Side-chain changes in a minibinder designed against ribonuclease VapC

The target was the bacterial ribonuclease VapC.

Target sequence: MTRYLCDTNCLIASVCDWHEHHARTHAEVQRRNRAGQQLVLATHSLAEIYAVLTRLPPPRRMRGQDALTLIEGNWSDTPATHLTARETWDALRSAQLRNVRGGQMYDALIATAALKARSSAILTWNHRNFEPFAGDIRIESPP

Starting binder sequence: MSDADPEEFEELFSRGRIGELREAIRKLIEEAGLSEEEIIRRLGERNPKLMREVLKIHRETARELAQ

In silico complex, binder last:
């Protein structure tokens, strides 16, 4: 079974109709599901989605209860790959060597989880954030 | 006894409009007495995953209204 991960922005885009890329991302995730591809999560993405949704500017800002409902309803049954403490330390050392900065660190953790899960691809709208990993895993964008 | 519309609930949920879904449920509780039993009846076979989320919203809302 072909496996892929989405970055956090892609996950949000796929389920929130206010997102500028919603229609294209939703359609691509649906297409992959029909083709038998398996979405896999990085476990930290769940926390990141919650953080993003609860700090959006009004009127898009979600109550914690609503953000949790959205996350549970969409991904409670989705396989997730966590990183151990050792693997997280290794990812951090690798990020320093690659000169990863700021929020790009969370993308580096997604790429690390994707490699751990032996996924075929990462689906993202921010291809450049994943360029350091392009030699190790396919970086794809919704059409 | 209620106007719970599974299609409307599915539409709101699928678009990530959880706040609107919560408000729709609140109105149905207040105006039509929407019960957990009705939610199970309308969604249980049709969409069990959504049923779970709607039941959670219903419990949270009923608790708030009881304050």
């Amino acid at each position: 079974m072909t496996r892929y991960l989405c970055d956090t922005n892609c996950l949000i885009a796929s389920v929130c109709d206010w997102h500028e890329h919603h229609a294209r991302t939703h359609a691509e995730v649906q297409r992959r599901n029909r083709a038998g591809q398996q979405l896999v999560l990085a476990t930290h993405s769940l926390a990141e989605i919650y953080a993003v949704l609860t700090r959006l500017p009004p009127p898009r800002r979600m109550r914690g209860q609503d953000a949790l409902t959205l996350i549970e309803g969409n991904w409670s049954d989705t396989p997730a790959t966590h990183l151990t403490a050792r693997e997280t330390w290794d990812a951090l050392r690798s990020a320093q060597l690659r000169n990863v900065r700021g929020g790009q660190m969370y993308d580096a953790l997604i790429a690390t989880a994707a490699l751990k899960a032996r996924s075929s691809a990462i689906l993202t709208w921010n291809h450049r954030n994943f360029e350091p990993f392009a030699g190790d895993i396919r970086i794809e964008s919704p059409p | 006894m209620s106007d719970a519309d599974p299609e409307e609930f599915e539409e709101l949920f699928s678009r990530g409009r959880i706040g609107e879904l919560r408000e729709a449920i609140r109105k149905l509780i207040e105006e039509a007495g929407l019960s957990e039993e009705e939610i199970i009846r309308r969604l249980g076979e049709r969409n069990p995953k959504l049923m779970r989320e709607v039941l959670k919203i219903h419990r949270e809302t009923a608790r708030e209204l009881a304050q």

All structures and binding outcomes described here were predicted by computation, and none was measured.

Trial 1. Valine in place of binder Ser14 scored below the starting design, which remained the template, the best design so far. Ser14, in helix 1, had only grazed target Val15, and the variant could not be placed reliably on the target. Valine branches close to the backbone and may have suited this helical position poorly.

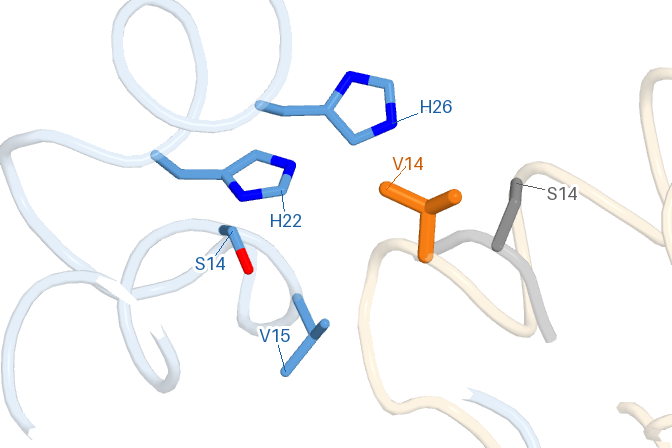
Valine in place of binder Ser14, with the old side chain gray, the new one orange, and target Ser14, Val15, His22 and His26 blue. The close-ups each come from a single predicted structure, whose polar contacts are dashed; some don't hold up in repeat predictions, and the text doesn't count them.

Trial 2. With glycine in place of binder Arg15, at the end of helix 1, computed binding went up, and the variant became the template. The arginine's salt bridge and side-chain contact with target Asp17 disappeared, but the backbone hydrogen bond to that residue survived. Elsewhere, binder Glu60 gained a hydrogen bond to target Gln65, and binder Glu64 lost its salt bridge to target Arg63. The bridge to Asp17 appeared dispensable, although the source of the gain was unclear.

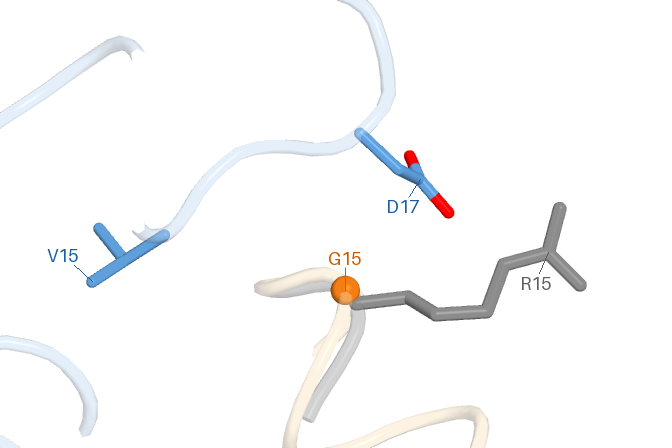
Glycine in place of binder Arg15, with target Val15 and Asp17.

Trial 3. Leucine in place of binder Gly15 brought a large predicted loss and was discarded. Glycine had bonded to target Asp17 through its backbone, whereas the leucine variant had no dependable binding arrangement. A bulky nonpolar group may have been a poor neighbor for the charged aspartate.

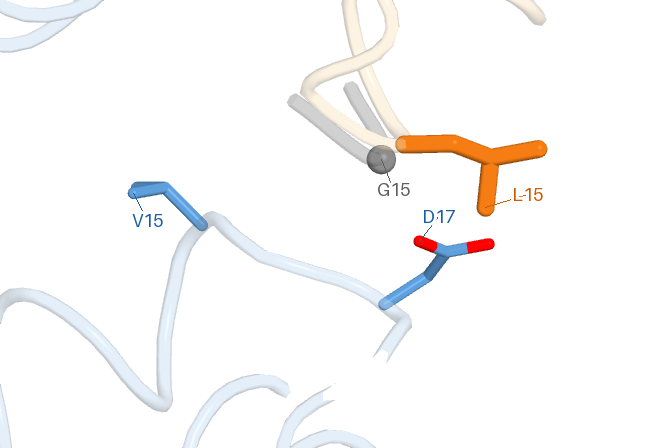
Leucine in place of binder Gly15, with target Val15 and Asp17.

Trial 4. Lysine in place of binder Ala32, together with threonine in place of Ser35, outperformed the template in silico, and both were carried forward. Position 32 lay in helix 2 and position 35 in the following loop, and neither made lasting contact with the target before or after. The contacts did not explain the gain, and neither change could be credited alone.

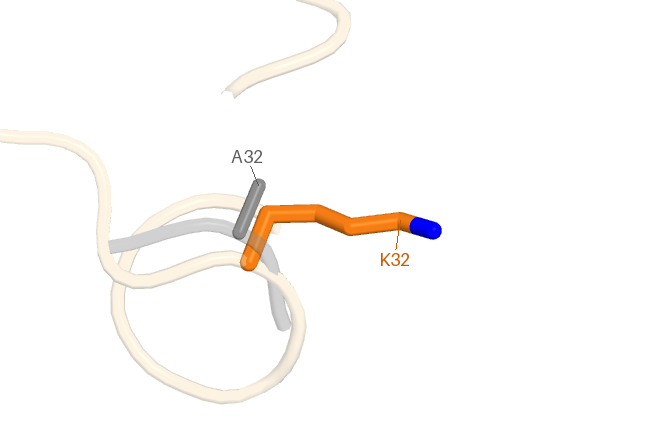
Lysine in place of binder Ala32, with no target residue close enough to be drawn.

Trial 5. Histidine in place of binder Arg22, in helix 2, scored far below the template and was dropped. Although near the like-charged target Arg63, the arginine had lain against target Gln65, formed a salt bridge with Asp66 and hydrogen-bonded to Thr69. The variant's position on the target was uncertain. Histidine, shorter and mostly uncharged, probably could not supply the same reach or charge.

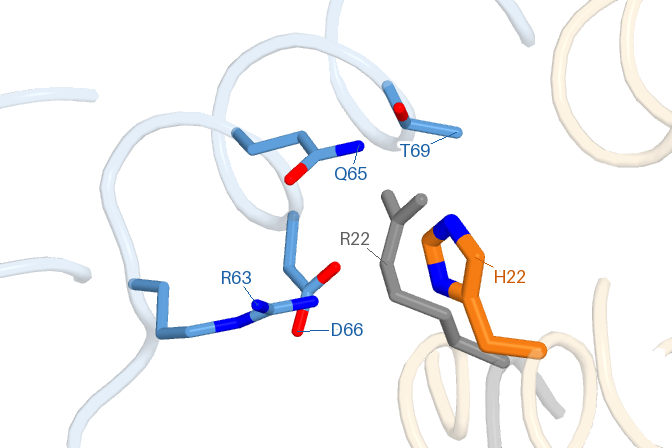
Histidine in place of binder Arg22, with target Arg63, Gln65, Asp66 and Thr69.

Trial 6. With tyrosine in place of binder Ile57, the modelled interface deteriorated sharply, so isoleucine was kept. From helix 4, Ile57 had rested against target Thr69, while the variant yielded no trustworthy complex. The larger, rigid ring may not have fitted a space suited to a compact aliphatic side chain.

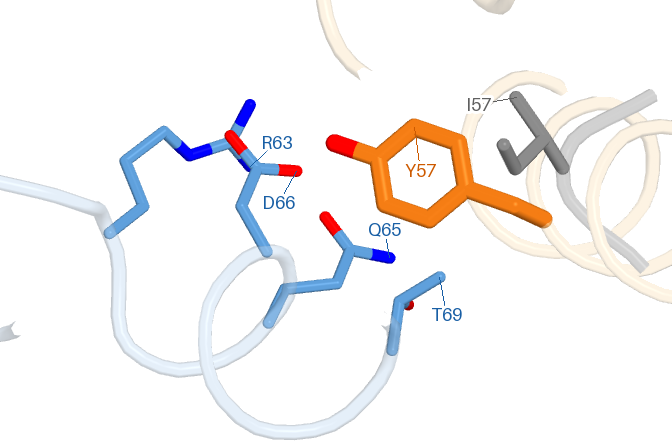
Tyrosine in place of binder Ile57, laid onto the earlier design's pose, with target Arg63, Gln65, Asp66 and Thr69.

Trial 7. Tyrosine in place of binder Arg22 underperformed by a wide margin in silico and was not retained. As with histidine, no reliable arrangement emerged to replace the arginine's contacts with target Gln65, Asp66 and Thr69. The two results suggested that a long, flexible cation suited the aspartate better than a ring did.

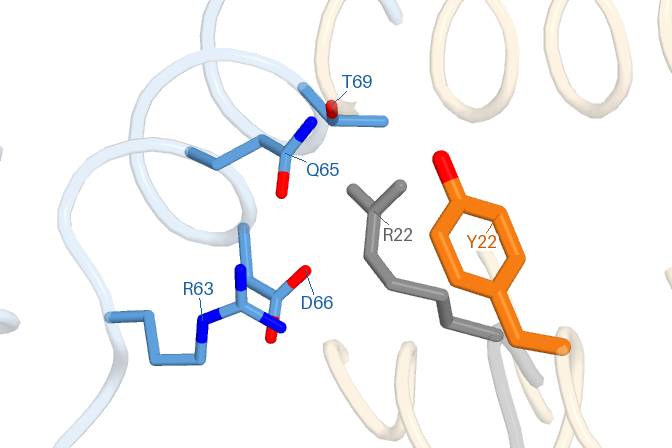
Tyrosine in place of binder Arg22, laid onto the earlier design's pose, with target Arg63, Gln65, Asp66 and Thr69.

Trial 8. Glutamine in place of binder Ile18, combined with alanine in place of Glu60, sent computed binding steeply down, and neither was kept. Ile18, in helix 2, had nestled among target Met62, Asp66, Thr69 and Leu70, and Glu60, in helix 4, had hydrogen-bonded to target Gln65. The variant could not be positioned with confidence. A polar amide in a largely nonpolar patch and the removal of a hydrogen-bonding group were both plausible causes, but their effects were not separated.

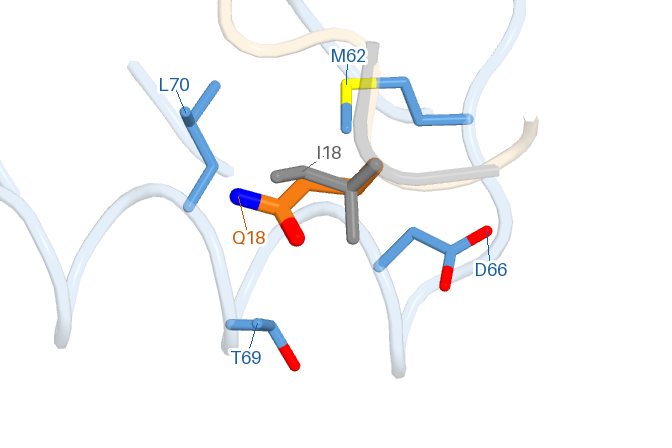
Glutamine in place of binder Ile18, laid onto the earlier design's pose, with target Met62, Asp66, Thr69 and Leu70.

Trial 9. Tyrosine in place of binder Glu60 produced a large predicted loss, leaving the template unchanged. The glutamate had been hydrogen-bonded to target Gln65, and the variant had no well-defined placement. Tyrosine can also form hydrogen bonds, but its ring may have held the hydroxyl in an unsuitable position.

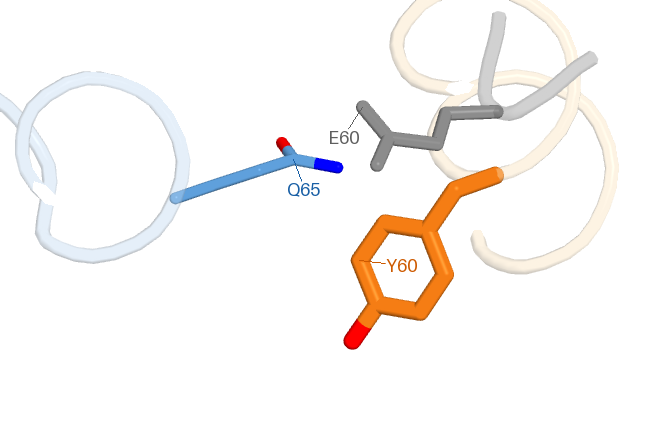
Tyrosine in place of binder Glu60, laid onto the earlier design's pose, with target Gln65.

Trial 10. Leucine in place of binder Gly15, now in the template carrying Lys32 and Thr35, again scored far lower and was discarded. The backbone-bonded arrangement at target Asp17 gave way to an uncertain complex, so the distant changes had not made leucine tolerable.

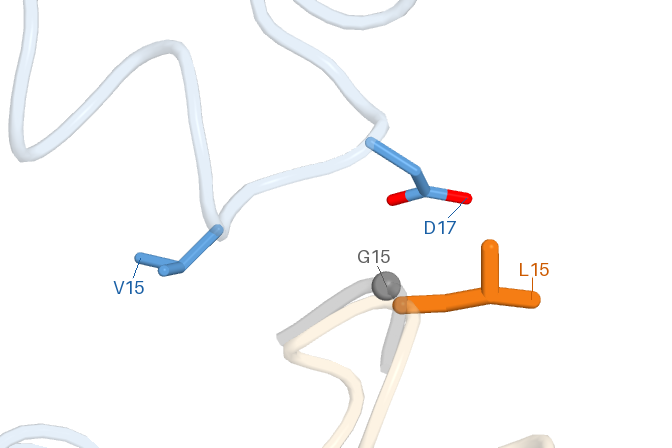
Leucine in place of binder Gly15, with target Val15 and Asp17.

Trial 11. With tyrosine in place of binder Lys56, in helix 4, computed binding went down, and lysine stayed. Its salt bridge to target Glu72 was exchanged for marginal contact with target Thr69 and Glu72. The bulky ring may have sat awkwardly at this polar site while offering little in return.

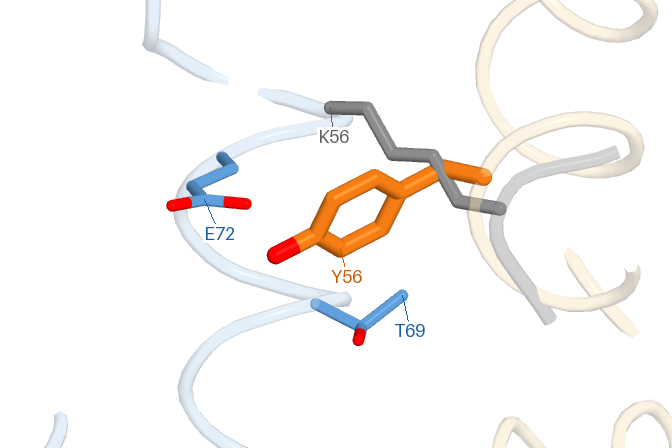
Tyrosine in place of binder Lys56, with target Thr69 and Glu72.

Trial 12. Isoleucine in place of binder Glu53, in helix 4, brought a large predicted gain, and this variant became the template. Both side chains lay against target Gly73. Binder Lys49 gained a hydrogen bond to the Gly73 backbone, while binder Arg22 lost its bond to target Thr69. Glycine leaves a helix surface exposed, and a nonpolar side chain probably covered it more favorably than a carboxylate, which in the starting design had also been near the like-charged target Glu72.

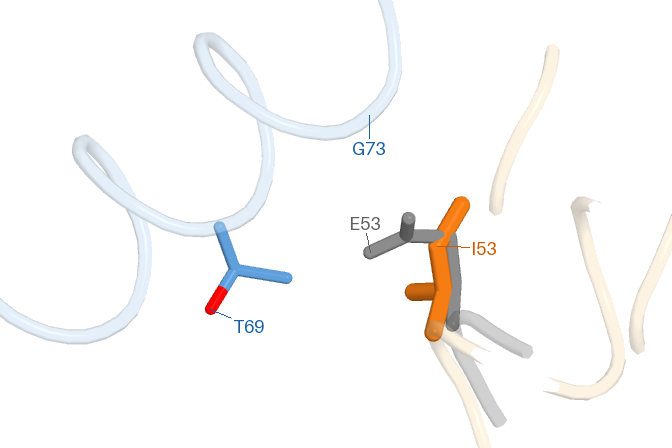
Isoleucine in place of binder Glu53, with target Thr69 and Gly73.

Trial 13. With glutamate in place of binder Gly15, the modelled interface deteriorated greatly, and the change was dropped. The backbone hydrogen bond to target Asp17 persisted, but the new carboxylate pressed against that same acidic residue, and binder Arg17 lost its salt bridge to it. Charge repulsion was the likely cause.

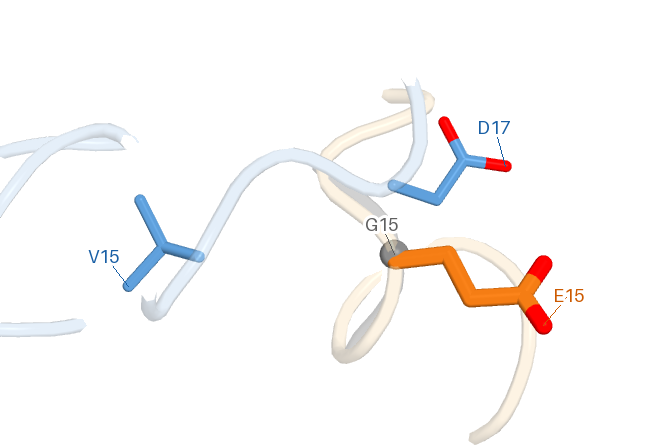
Glutamate in place of binder Gly15, with target Val15 and Asp17.

Trial 14. Arginine in place of binder Gly15, restoring the original residue, scored about level with the template, which kept glycine. Arginine preserved the backbone hydrogen bond and added side-chain contact with target Asp17, without a salt bridge. Glycine's earlier advantage therefore seemed to depend on the rest of the binder, and size alone was unlikely to explain the leucine and glutamate results.

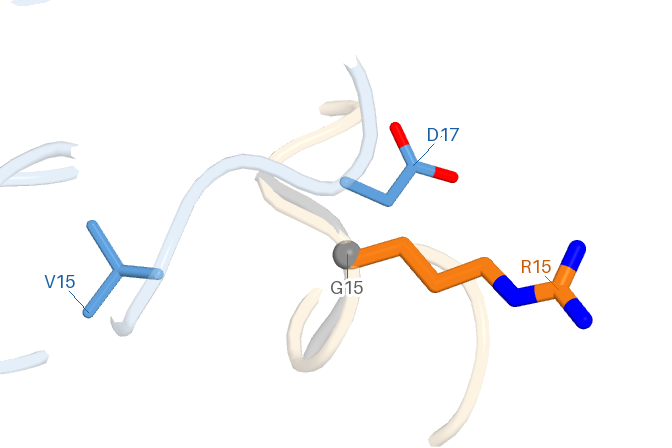
Arginine in place of binder Gly15, with target Val15 and Asp17.

Trial 15. Glutamine in place of binder Gly19, in helix 2, left computed binding essentially unchanged and was not adopted. Both residues merely brushed target Asp66, suggesting that the position had room for a side chain but offered glutamine no useful partner.

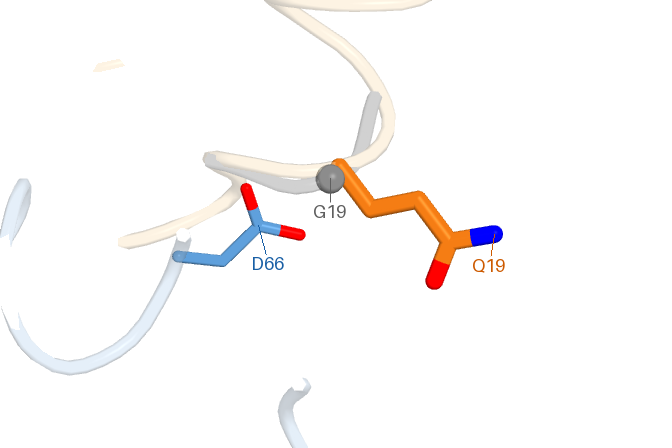
Glutamine in place of binder Gly19, with target Asp66.

Trial 16. Leucine in place of binder Ser14, together with isoleucine in place of Gly19, made no appreciable predicted difference, and neither was carried forward. Ser14 had lightly touched target Val15 and His22, and leucine grazed only Val15. Position 19 moved from faint contact with target Asp66 to close contact with Met62, but binder Ile18 lost its own contact with Met62, so one nonpolar interaction may simply have replaced another. Binder Glu64 also regained its salt bridge to target Arg63.

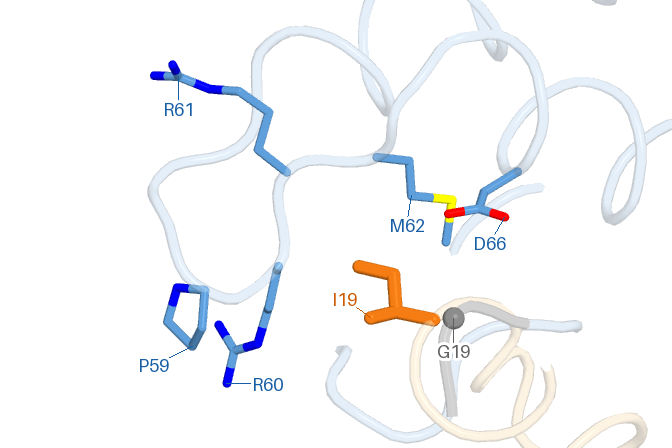
Isoleucine in place of binder Gly19, with target Pro59, Arg60, Arg61, Met62 and Asp66.

Trial 17. Glutamine in place of binder Lys56 performed about as well as the template in silico, and lysine was retained. Like tyrosine, glutamine gave up the salt bridge to target Glu72 and only skimmed Thr69 and Glu72. Binder Arg22 recovered its hydrogen bond to target Thr69, while binder Glu60 fitted less closely against target Gln65. The bridge thus appeared nonessential, and tyrosine's predicted loss may have owed more to its ring, although the templates differed.

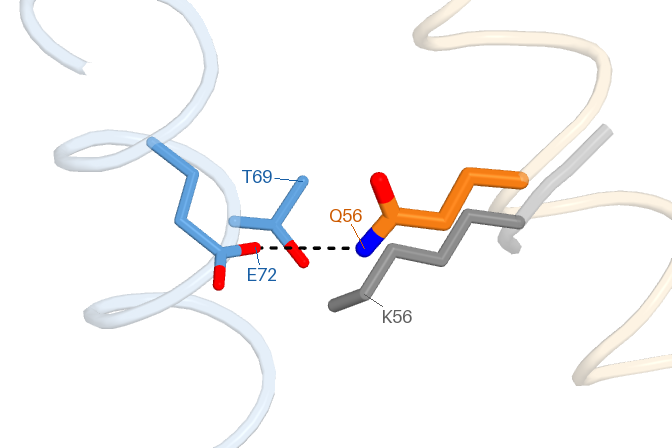
Glutamine in place of binder Lys56, with target Thr69 and Glu72.

Trial 18. Histidine in place of binder Phe13, in helix 1, scored below the template and was discarded. Phenylalanine had covered target Gly73 and Asn74, whereas histidine scarcely reached Gly73. The smaller, more polar ring probably shielded this surface less well.

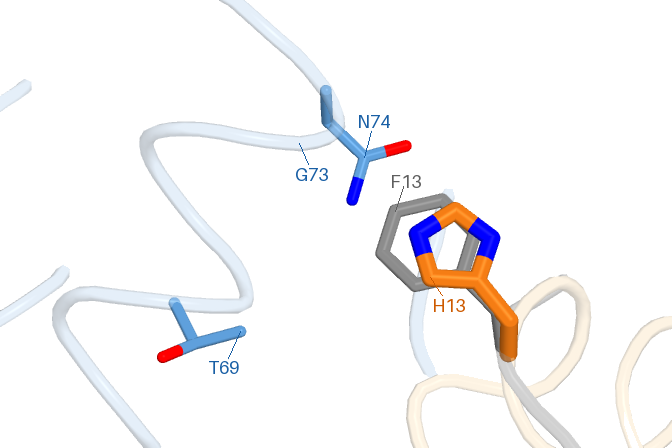
Histidine in place of binder Phe13, with target Thr69, Gly73 and Asn74.

The best design overall came from trial 12 and differed from the start by Gly15, Lys32, Thr35 and Ile53. Its computed binding was far above that of the starting design, and its interface was predicted with confidence.

Final binder sequence: MSDADPEEFEELFSGGRIGELREAIRKLIEEKGLTEEEIIRRLGERNPKLMRIVLKIHRETARELAQ

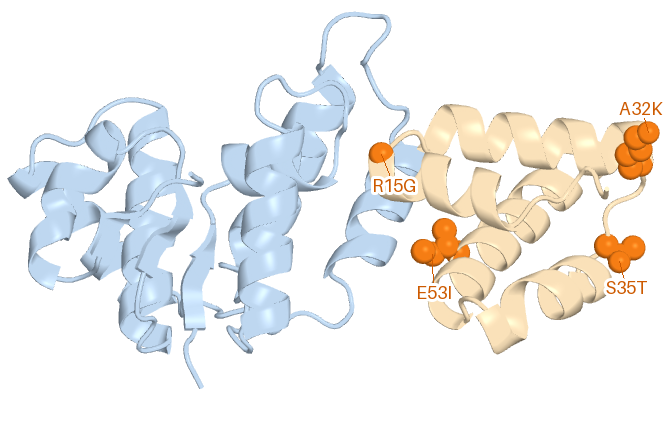
The whole final complex, with the target pale blue, the binder pale orange and the side chains that differ from the start as orange spheres.

The predictions favored nonpolar cover along the target helix running from Gln65 to Asn74. Binder Phe13 and Ile53 covered target Gly73, Ile57 met Thr69, and Ile18 lay among Met62, Asp66, Thr69 and Leu70, although Ile18 was never changed alone. Among the binder's polar residues, they favored arginine at 22 for target Asp66 and glutamate at 60 for target Gln65, with Lys49 bonding to the Gly73 backbone. At the target's Val15 to Asp17 segment, binder Gly15 and Gly16 supplied backbone hydrogen bonds and binder Arg17 a salt bridge. Binder position 15 accepted glycine or arginine, position 56 lysine or glutamine, and position 19 tolerated larger side chains. The predictions disfavored leucine or glutamate at binder position 15, valine at 14, histidine at 13 or 22, tyrosine at 22, 56, 57 or 60, and glutamate at 53, where isoleucine suited the target far better.